Side-chain swaps in a nanobody against D-Tyr-tRNAtyr deacylase

The target was bacterial D-Tyr-tRNAtyr deacylase.

Target sequence: MRAVIQRVAKAQVLVDGQVVSRISKGLLVLIGIGINDTIDTADYLVKKIVDLRIFEDSAGKMNLSIKDINGELLLVI

Starting nanobody sequence: DVQLVESGGGLVQPGGSLRLSCAASGFTLSTYLIGWFRQAPGKEREFIGAIRELLDLRLYADSEQGRFTISRDNSKNTLYLQMNSLRPEDTAVYYCAKGHYYSLAPRYPENYNYWGQGTLVTVSS

Co-folded model of the target and the binder:
Amino acid sequence: MRAVIQRVAKAQVLVDGQVVSRISKGLLVLIGIGINDTIDTADYLVKKIVDLRIFEDSAGKMNLSIKDINGELLLVI
Amino acid sequence: DVQLVESGGGLVQPGGSLRLSCAASGFTLSTYLIGWFRQAPGKEREFIGAIRELLDLRLYADSEQGRFTISRDNSKNTLYLQMNSLRPEDTAVYYCAKGHYYSLAPRYPENYNYWGQGTLVTVSS
């Protein structure tokens, strides 16, 4: 299982011109799932991602997680 | 079958409190994003708050300013919305909704795949 993670101010997924998923600020996560991946594998990866400190605090340092900024995660498989 | 049934709505005076219930069947609450929304007449559905317990995530709309609390009882597979300091503008039909298994996108209704039929809350003197 591989993931590409991008910080976004907003993101959405359209299928046939219809918005099927969208978020405000947070993370866009593109995930590649193999045949041997399970629900537990996906849960593990998501738990690691939500704890990553990749958002800036008031001093400009990467000390905040998506949880600290009340962000959303858009997962694309 | 996945089902969500809201209950506990009714008439309450301004400043009062009310606890809504969302009883789930056909799935385990703790493994999904569960959100509360409301819809006043003539308005779009408004996000109130959501929980994704296995990820230790709770998120509330800024407009609620700590008046509403989401809790749950796993033994009853039931989610609760405790509403305090109610105001007439809180009058609406209240819905609970279930997200997809991997959903962490609580704010928008299109991110949820099952909805209850709603319970009416009226705040009036």
């Amino acid at each position: 299982m591989r993931a590409v993670i991008q910080r976004v101010a907003k993101a959405q997924v359209l299928v046939d011109g219809q918005v099927v998923s969208r978020i405000s600020k947070g993370l866009l996560v593109l995930i590649g799932i193999g045949i041997n991946d399970t629900i537990d594998t996906a849960d593990y990866l998501v738990k690691k991602i939500v704890d990553l400190r990749i958002f800036e605090d008031s001093a400009g340092k990467m000390n905040l997680s998506i949880k600290d900024i009340n962000g959303e995660l858009l997962l694309v498989i | 079958d996945v089902q969500l049934v809201e209950s506990g709505g009714g008439l309450v005076q301004p400043g009062g409190s009310l606890r809504l219930s969302c009883a789930a069947s056909g799935f385990t609450l703790s493994t999904y994003l569960i959100g509360w929304f409301r819809q006043a007449p003539g308005k779009e559905r408004e996000f109130i708050g959501a929980i994704r317990e296995l990820l230790d995530l709770r998120l509330y709309a800024d407009s609620e300013q700590g008046r509403f609390t989401i809790s749950r009882d796993n033994s009853k597979n039931t989610l609760y919305l405790q509403m305090n300091s109610l105001r007439p503008e809180d009058t609406a039909v209240y819905y609970c909704a279930k997200g997809h298994y991997y959903s962490l996108a609580p704010r928008y209704p299109e991110n949820y795949n099952y909805w209850g039929q709603g319970t009416l809350v009226t705040v009036s003197s």

All structures and binding effects described here were computed, and none was measured.

Round 1 made the swaps R107A and Y108F in CDR3 of the starting nanobody, the first parent sequence. R107 had formed a salt bridge with target E72 and a hydrogen bond to the backbone of target N70, while Y108 lay against target R22 and I23 and hydrogen-bonded to S24. Predicted affinity decreased. The variant could not be placed reliably on the target, perhaps because both swaps removed polar groups that anchored the loop.

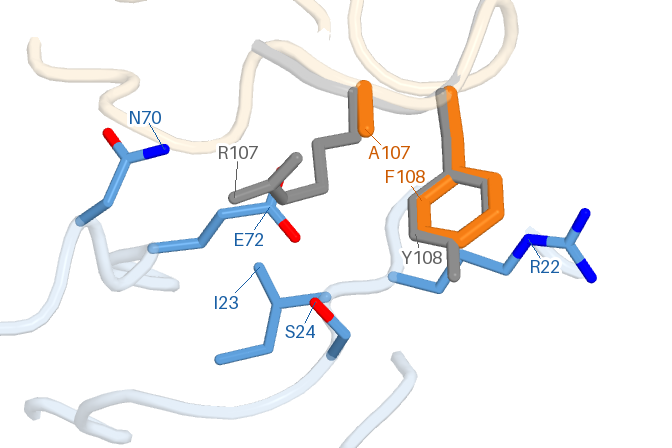
R107A and Y108F near target R22, I23, S24, N70 and E72, with old side chains gray, new ones orange and target residues blue. Only one of the repeated predictions is pictured each time, with dashes for its possible hydrogen bonds; the description keeps to bonds found in a majority of the models.

Round 2 combined L55F in CDR2 with Y101D in CDR3. L55 had rested on target helix residues V46 and K47, and Y101 on target I39 and D43. The prediction was essentially unchanged, so the parent sequence stayed. F55 added packing against target D43, while D101 made no lasting contact. A gain may have offset a loss.

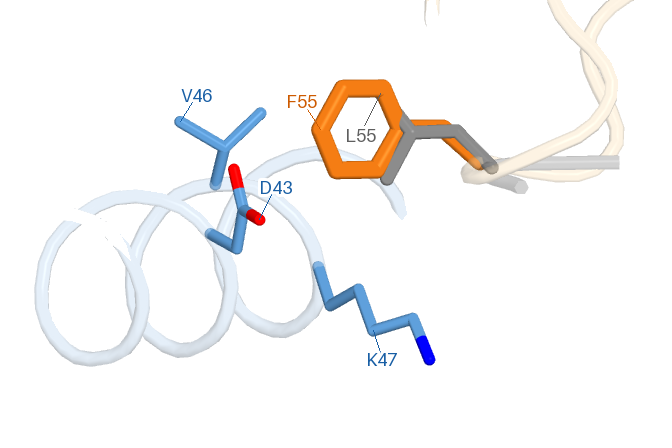
L55F beside target D43, V46 and K47.

Round 3 tried L54S and L55Y. L54 had only grazed target K47, whereas L55 packed against target V46 and K47. The variant came out ahead in the prediction and became the parent sequence. S54 remained peripheral, but Y55 kept the packing and added a hydrogen bond to target D43, making the tyrosine the likelier contributor.

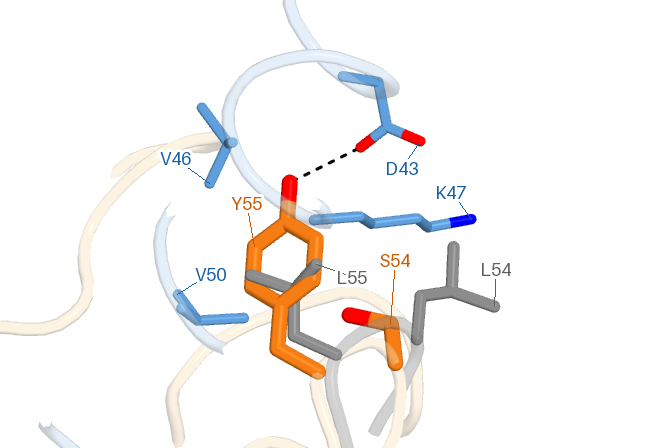
L54S and L55Y beside target D43, V46, K47 and V50.

Round 4 introduced Y102L and L104V. Y102 had touched target A42, D43 and L75 and hydrogen-bonded to the I39 backbone, while L104 paired backbone to backbone with target L73. Predicted affinity increased greatly, and both swaps were carried forward. L102 kept the packing, and V104 kept the pairing while reaching target V50. Target D43 also gained a salt bridge from binder R52 and packing from binder Y55. The smaller side chains may together have let the loop settle between the target's helix and strand.

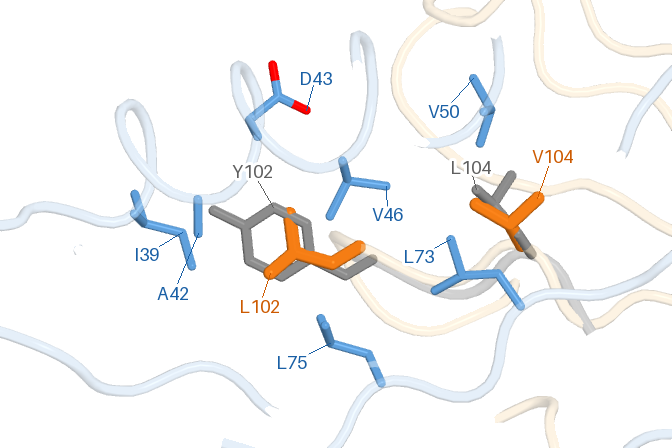
Y102L and L104V among target I39, A42, D43, V50, L73 and L75.

Round 5 paired Y55Q with P106K. Y55 had lain across target D43, V46 and K47, and P106 against target E72. The variant scored far below the parent sequence. Q55 still hydrogen-bonded to target D43, but K106 turned to target S21, I23 and L74, and the backbone bond to target L73 passed from binder V104 to A105. A shifted loop, the lost aromatic ring or both could have been responsible.

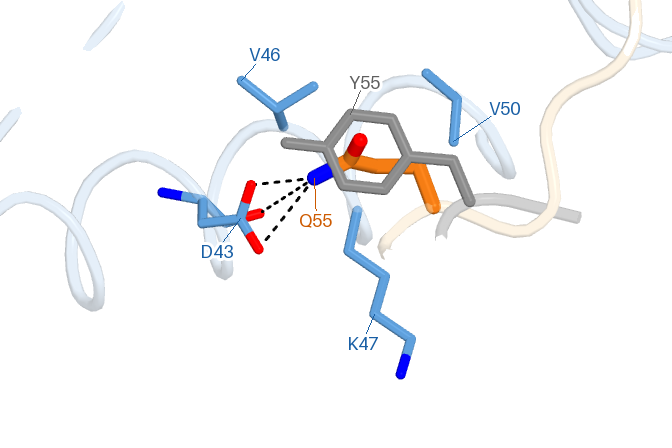
Y55Q beside target D43, V46, K47 and V50.

Round 6 made Y55R and R107G, replacing the tyrosine bonded to target D43 and the arginine that held target N70 and E72. The pair was computed to be strongly unfavorable. No dependable binding arrangement emerged. Glycine could not supply the salt bridge, and R55 might have been repelled by target K47.

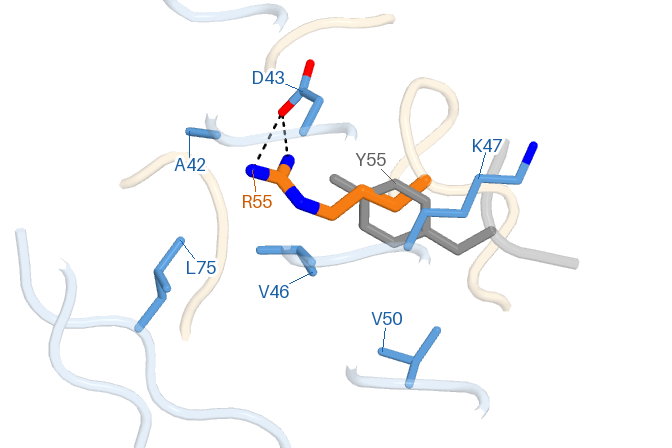
Y55R near target A42, D43, V46, K47, V50 and L75.

Round 7 tested D56E and Y108R. D56 had made a backbone hydrogen bond to target K67, and Y108 had engaged target R22, I23 and S24. Predicted affinity decreased sharply. E56 scarcely reached target K67, and R108 retained only the contact with target R22. Setting two positive charges side by side probably added to the cost of the lost contacts.

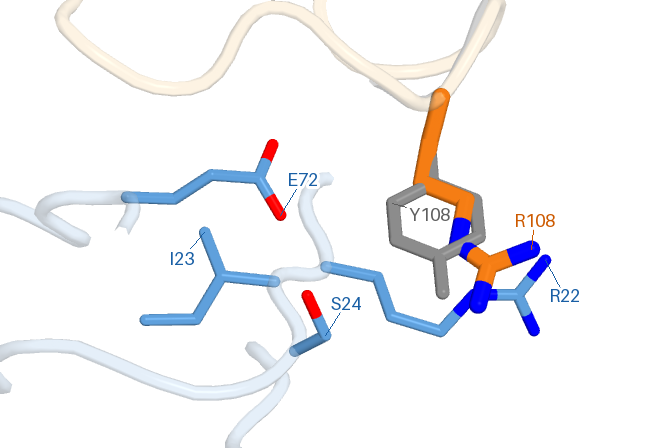
Y108R near target R22, I23, S24 and E72.

Round 8 brought in Y101L and V104I. Y101 had packed against target I39 and D43, and V104 against target V50 and L73. These swaps were predicted to impair binding. L101 lost target D43, I104 lost target V50, and the salt bridge from binder R52 disappeared. Both new residues were hydrophobic, which suggested that shape mattered here as well.

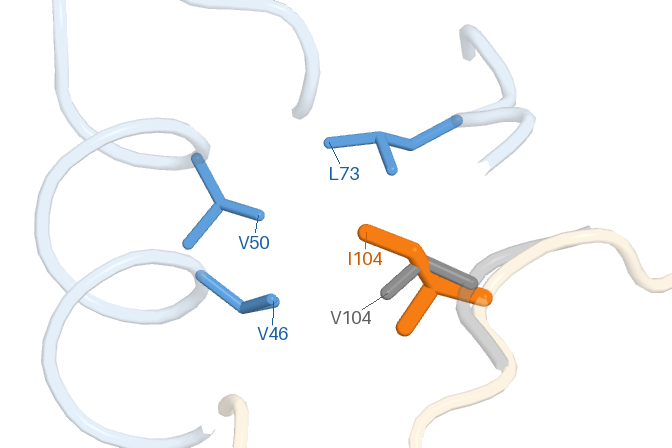
V104I near target V46, V50 and L73.

Round 9 combined V104L with Y108D. V104 had touched target V50 and L73, and Y108 the target stretch from R22 to S24. The variant came out far behind in the prediction. L104 lost target V50, D108 only brushed the surface, and binder E110 and N111 both let go of target R22. Although aspartate offered that arginine an opposite charge, the broad tyrosine ring may have been needed to support the neighboring contacts.

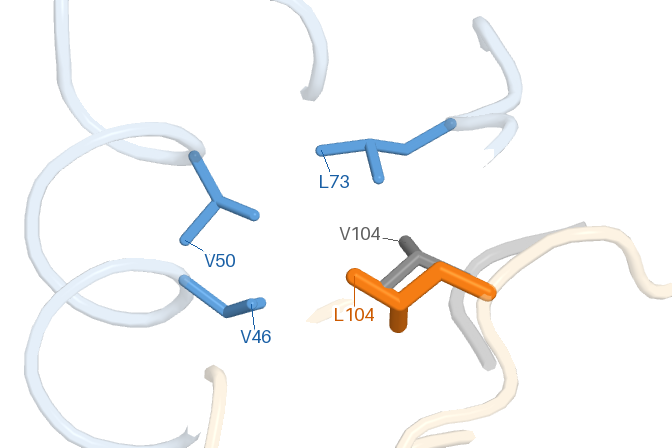
V104L near target V46, V50 and L73.

Round 10 made Y55I and N111Y. Y55 had hydrogen-bonded to target D43, and N111 to the backbone of target R22. The result scored far below the parent sequence. Its position on the target was uncertain, leaving no contacts to explain the drop, though isoleucine lacked a hydroxyl and tyrosine may have been too bulky at position 111.

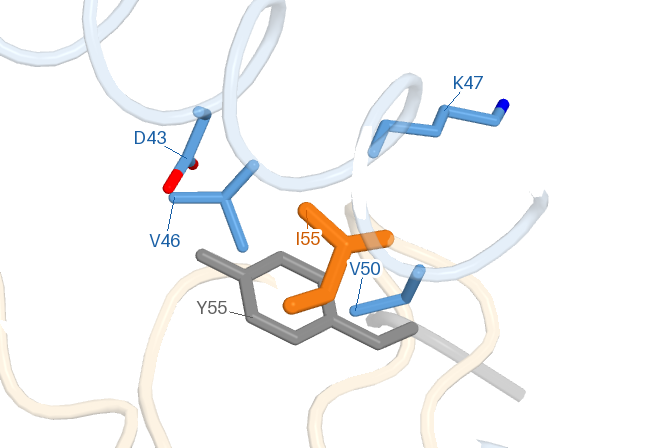
Y55I beside target D43, V46, K47 and V50.

Round 11 introduced L59Y and P106N, at positions that had rested on target N70 and E72, respectively. The swaps were predicted to impair binding severely. Both new residues kept those partners, and N106 added a backbone hydrogen bond to target E72. Binder A105 and N111 also gained hydrogen bonds, while V104 and E110 lost packing on target V50 and R22. These mixed changes did not clearly explain so large a decline.

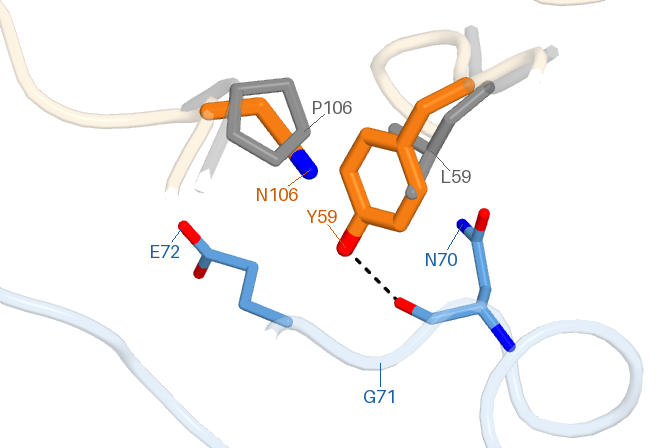
L59Y and P106N near target N70, G71 and E72.

Round 12 tried Y55V and D56Q. Y55 had covered target D43, V46 and K47, and the D56 backbone had bonded to target K67. The combination was computed to be unfavorable. V55 touched target K47 and V50 but no longer D43 or V46, and Q56 hardly met target K67. Valine was probably too short to span the same stretch of helix.

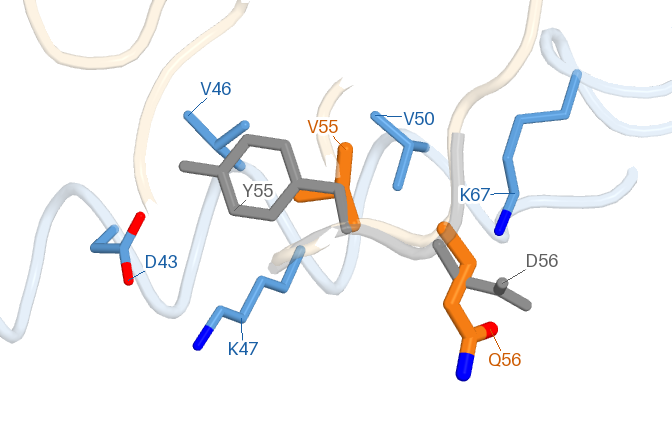
Y55V and D56Q near target D43, V46, K47, V50 and K67.

Round 13 paired R52H with P106V. R52 had formed a salt bridge with target D43, and P106 had leaned on target E72. Predicted affinity increased, and this variant became the parent sequence. H52 had no stable contact and binder V104 lost target V50, but new hydrogen bonds joined the V106 backbone to target E72, the A105 backbone to target L73, and N111 to target S21. Replacing proline freed a backbone NH, which may have helped. Yet the same bonds had appeared in round 11, so they could not alone explain the gain, and neither swap was tested separately.

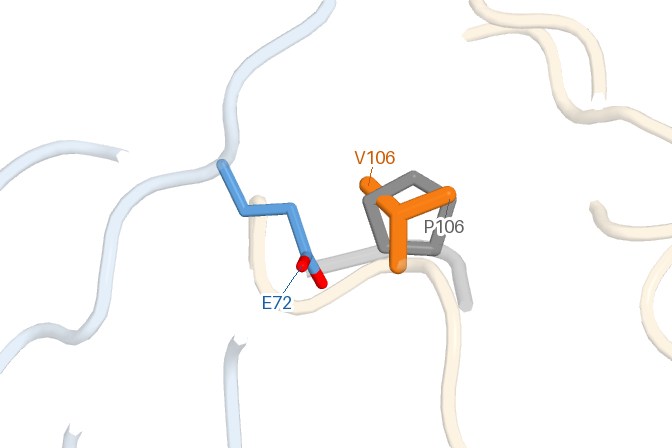
P106V beside target E72.

Round 14 enlarged two side chains with Y55W and V106L. Y55 had contacted target D43, V46, K47 and K67, and V106 target E72. The variant came out far behind in the prediction. Most of those contacts survived, but W55 lost the backbone bond to target K67, which gained a salt bridge with binder D56. Binder L102 and R107 lost target L75 and N70, respectively, suggesting that the extra bulk displaced neighboring residues.

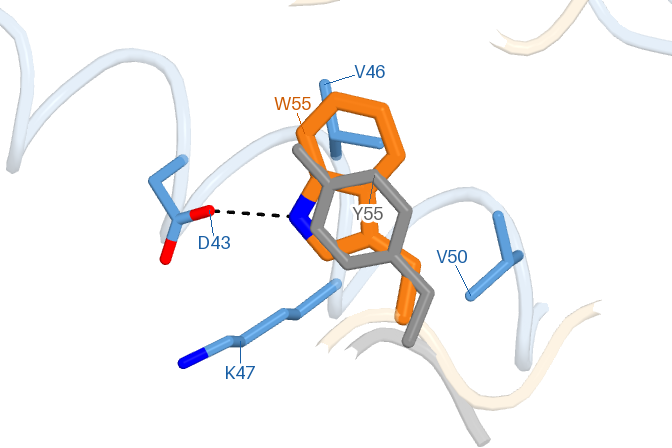
Y55W beside target D43, V46, K47 and V50.

Round 15 tested Y55H and N111F. Y55 had lain along the target helix, and N111 had hydrogen-bonded to target S21 and R22. A large decrease in predicted affinity followed. As in round 10, which also put a ring at position 111, no reliable complex was obtained. Crowding there was plausible, but both rounds had also removed Y55.

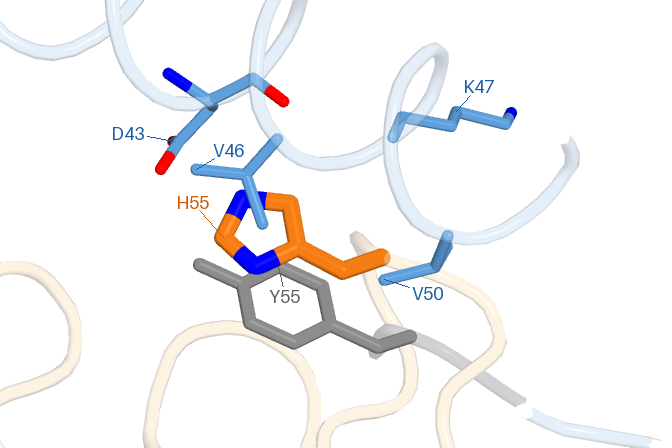
Y55H beside target D43, V46, K47 and V50.

Round 16 made D56Y and N111S. D56 had bonded to target K67, and N111 to target S21 and R22. The pair was computed to be highly unfavorable. Both new residues merely skimmed those partners. Serine may have been too short to reproduce the bonds of asparagine, and tyrosine may have moved the CDR2 backbone.

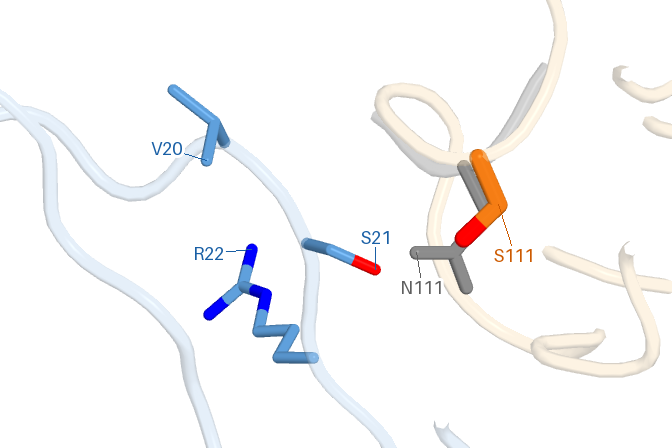
N111S near target V20, S21 and R22.

Round 17 combined R107P and N111Q. R107 had held target N70 and E72, and N111 target S21 and R22. The variant scored far below the parent sequence. P107 and Q111 still touched target E72 and S21, respectively, but their polar bonds were gone, as were the backbone bonds from binder Y55 and D56 to target K67. Proline lacked both the charge and the backbone NH, and glutamine was perhaps too long. New contacts elsewhere apparently did not compensate.

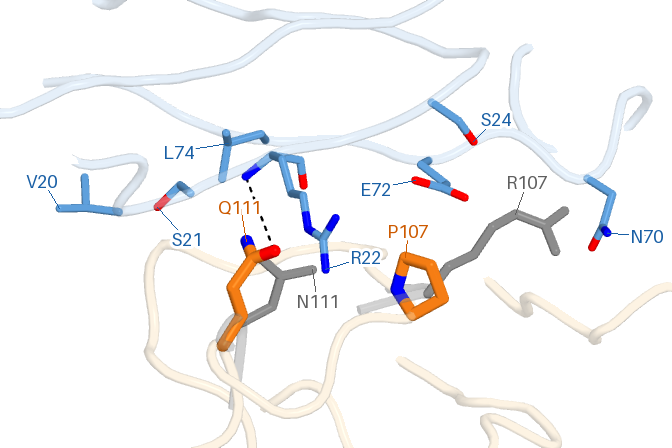
R107P and N111Q near target S21, R22, N70 and E72.

The best design was the variant from round 13, which carried R52H, L54S, L55Y, Y102L, L104V and P106V and scored far above the start in the prediction.

Final nanobody sequence: DVQLVESGGGLVQPGGSLRLSCAASGFTLSTYLIGWFRQAPGKEREFIGAIHESYDLRLYADSEQGRFTISRDNSKNTLYLQMNSLRPEDTAVYYCAKGHYLSVAVRYPENYNYWGQGTLVTVSS

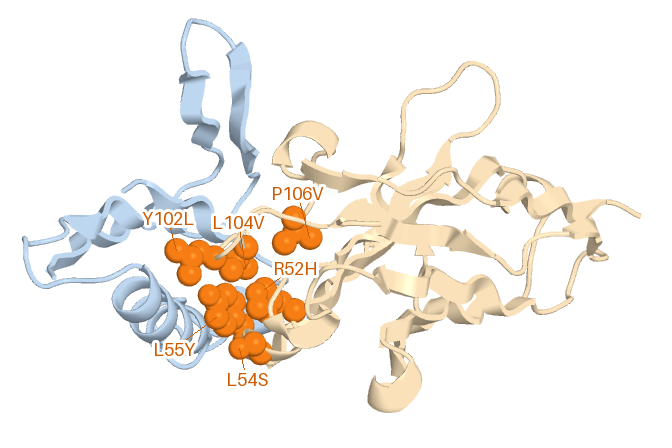
The final complex, with the target pale blue, the binder pale orange and side chains that differ from the start as orange spheres.

Because the swaps came in pairs, preferences at single positions remained inferences. Against the target helix, the predictions favored tyrosine at binder position 55, packing on target V46 and K47 and hydrogen-bonding to D43, along with binder Y101 on target I39. They favored modest aliphatic side chains in the middle of CDR3, with leucine at 102 and valine at 104 and 106, where the binder backbone bonded to the target strand at E72 and L73.

Beyond these, the predictions favored keeping a polar network: binder R107 with target E72 and N70, binder Y108 with target R22 through S24, binder N111 with target S21 and R22, and the binder D56 backbone with target K67. Binder E110 formed a salt bridge with target R22 but was never varied, and the salt bridge from binder R52 appeared dispensable. The changes to avoid, by these predictions, were replacing Y55, adding bulk at 104 or 106, removing the arginine at 107, putting a charge at 108, and exchanging N111 for a shorter, longer or aromatic side chain.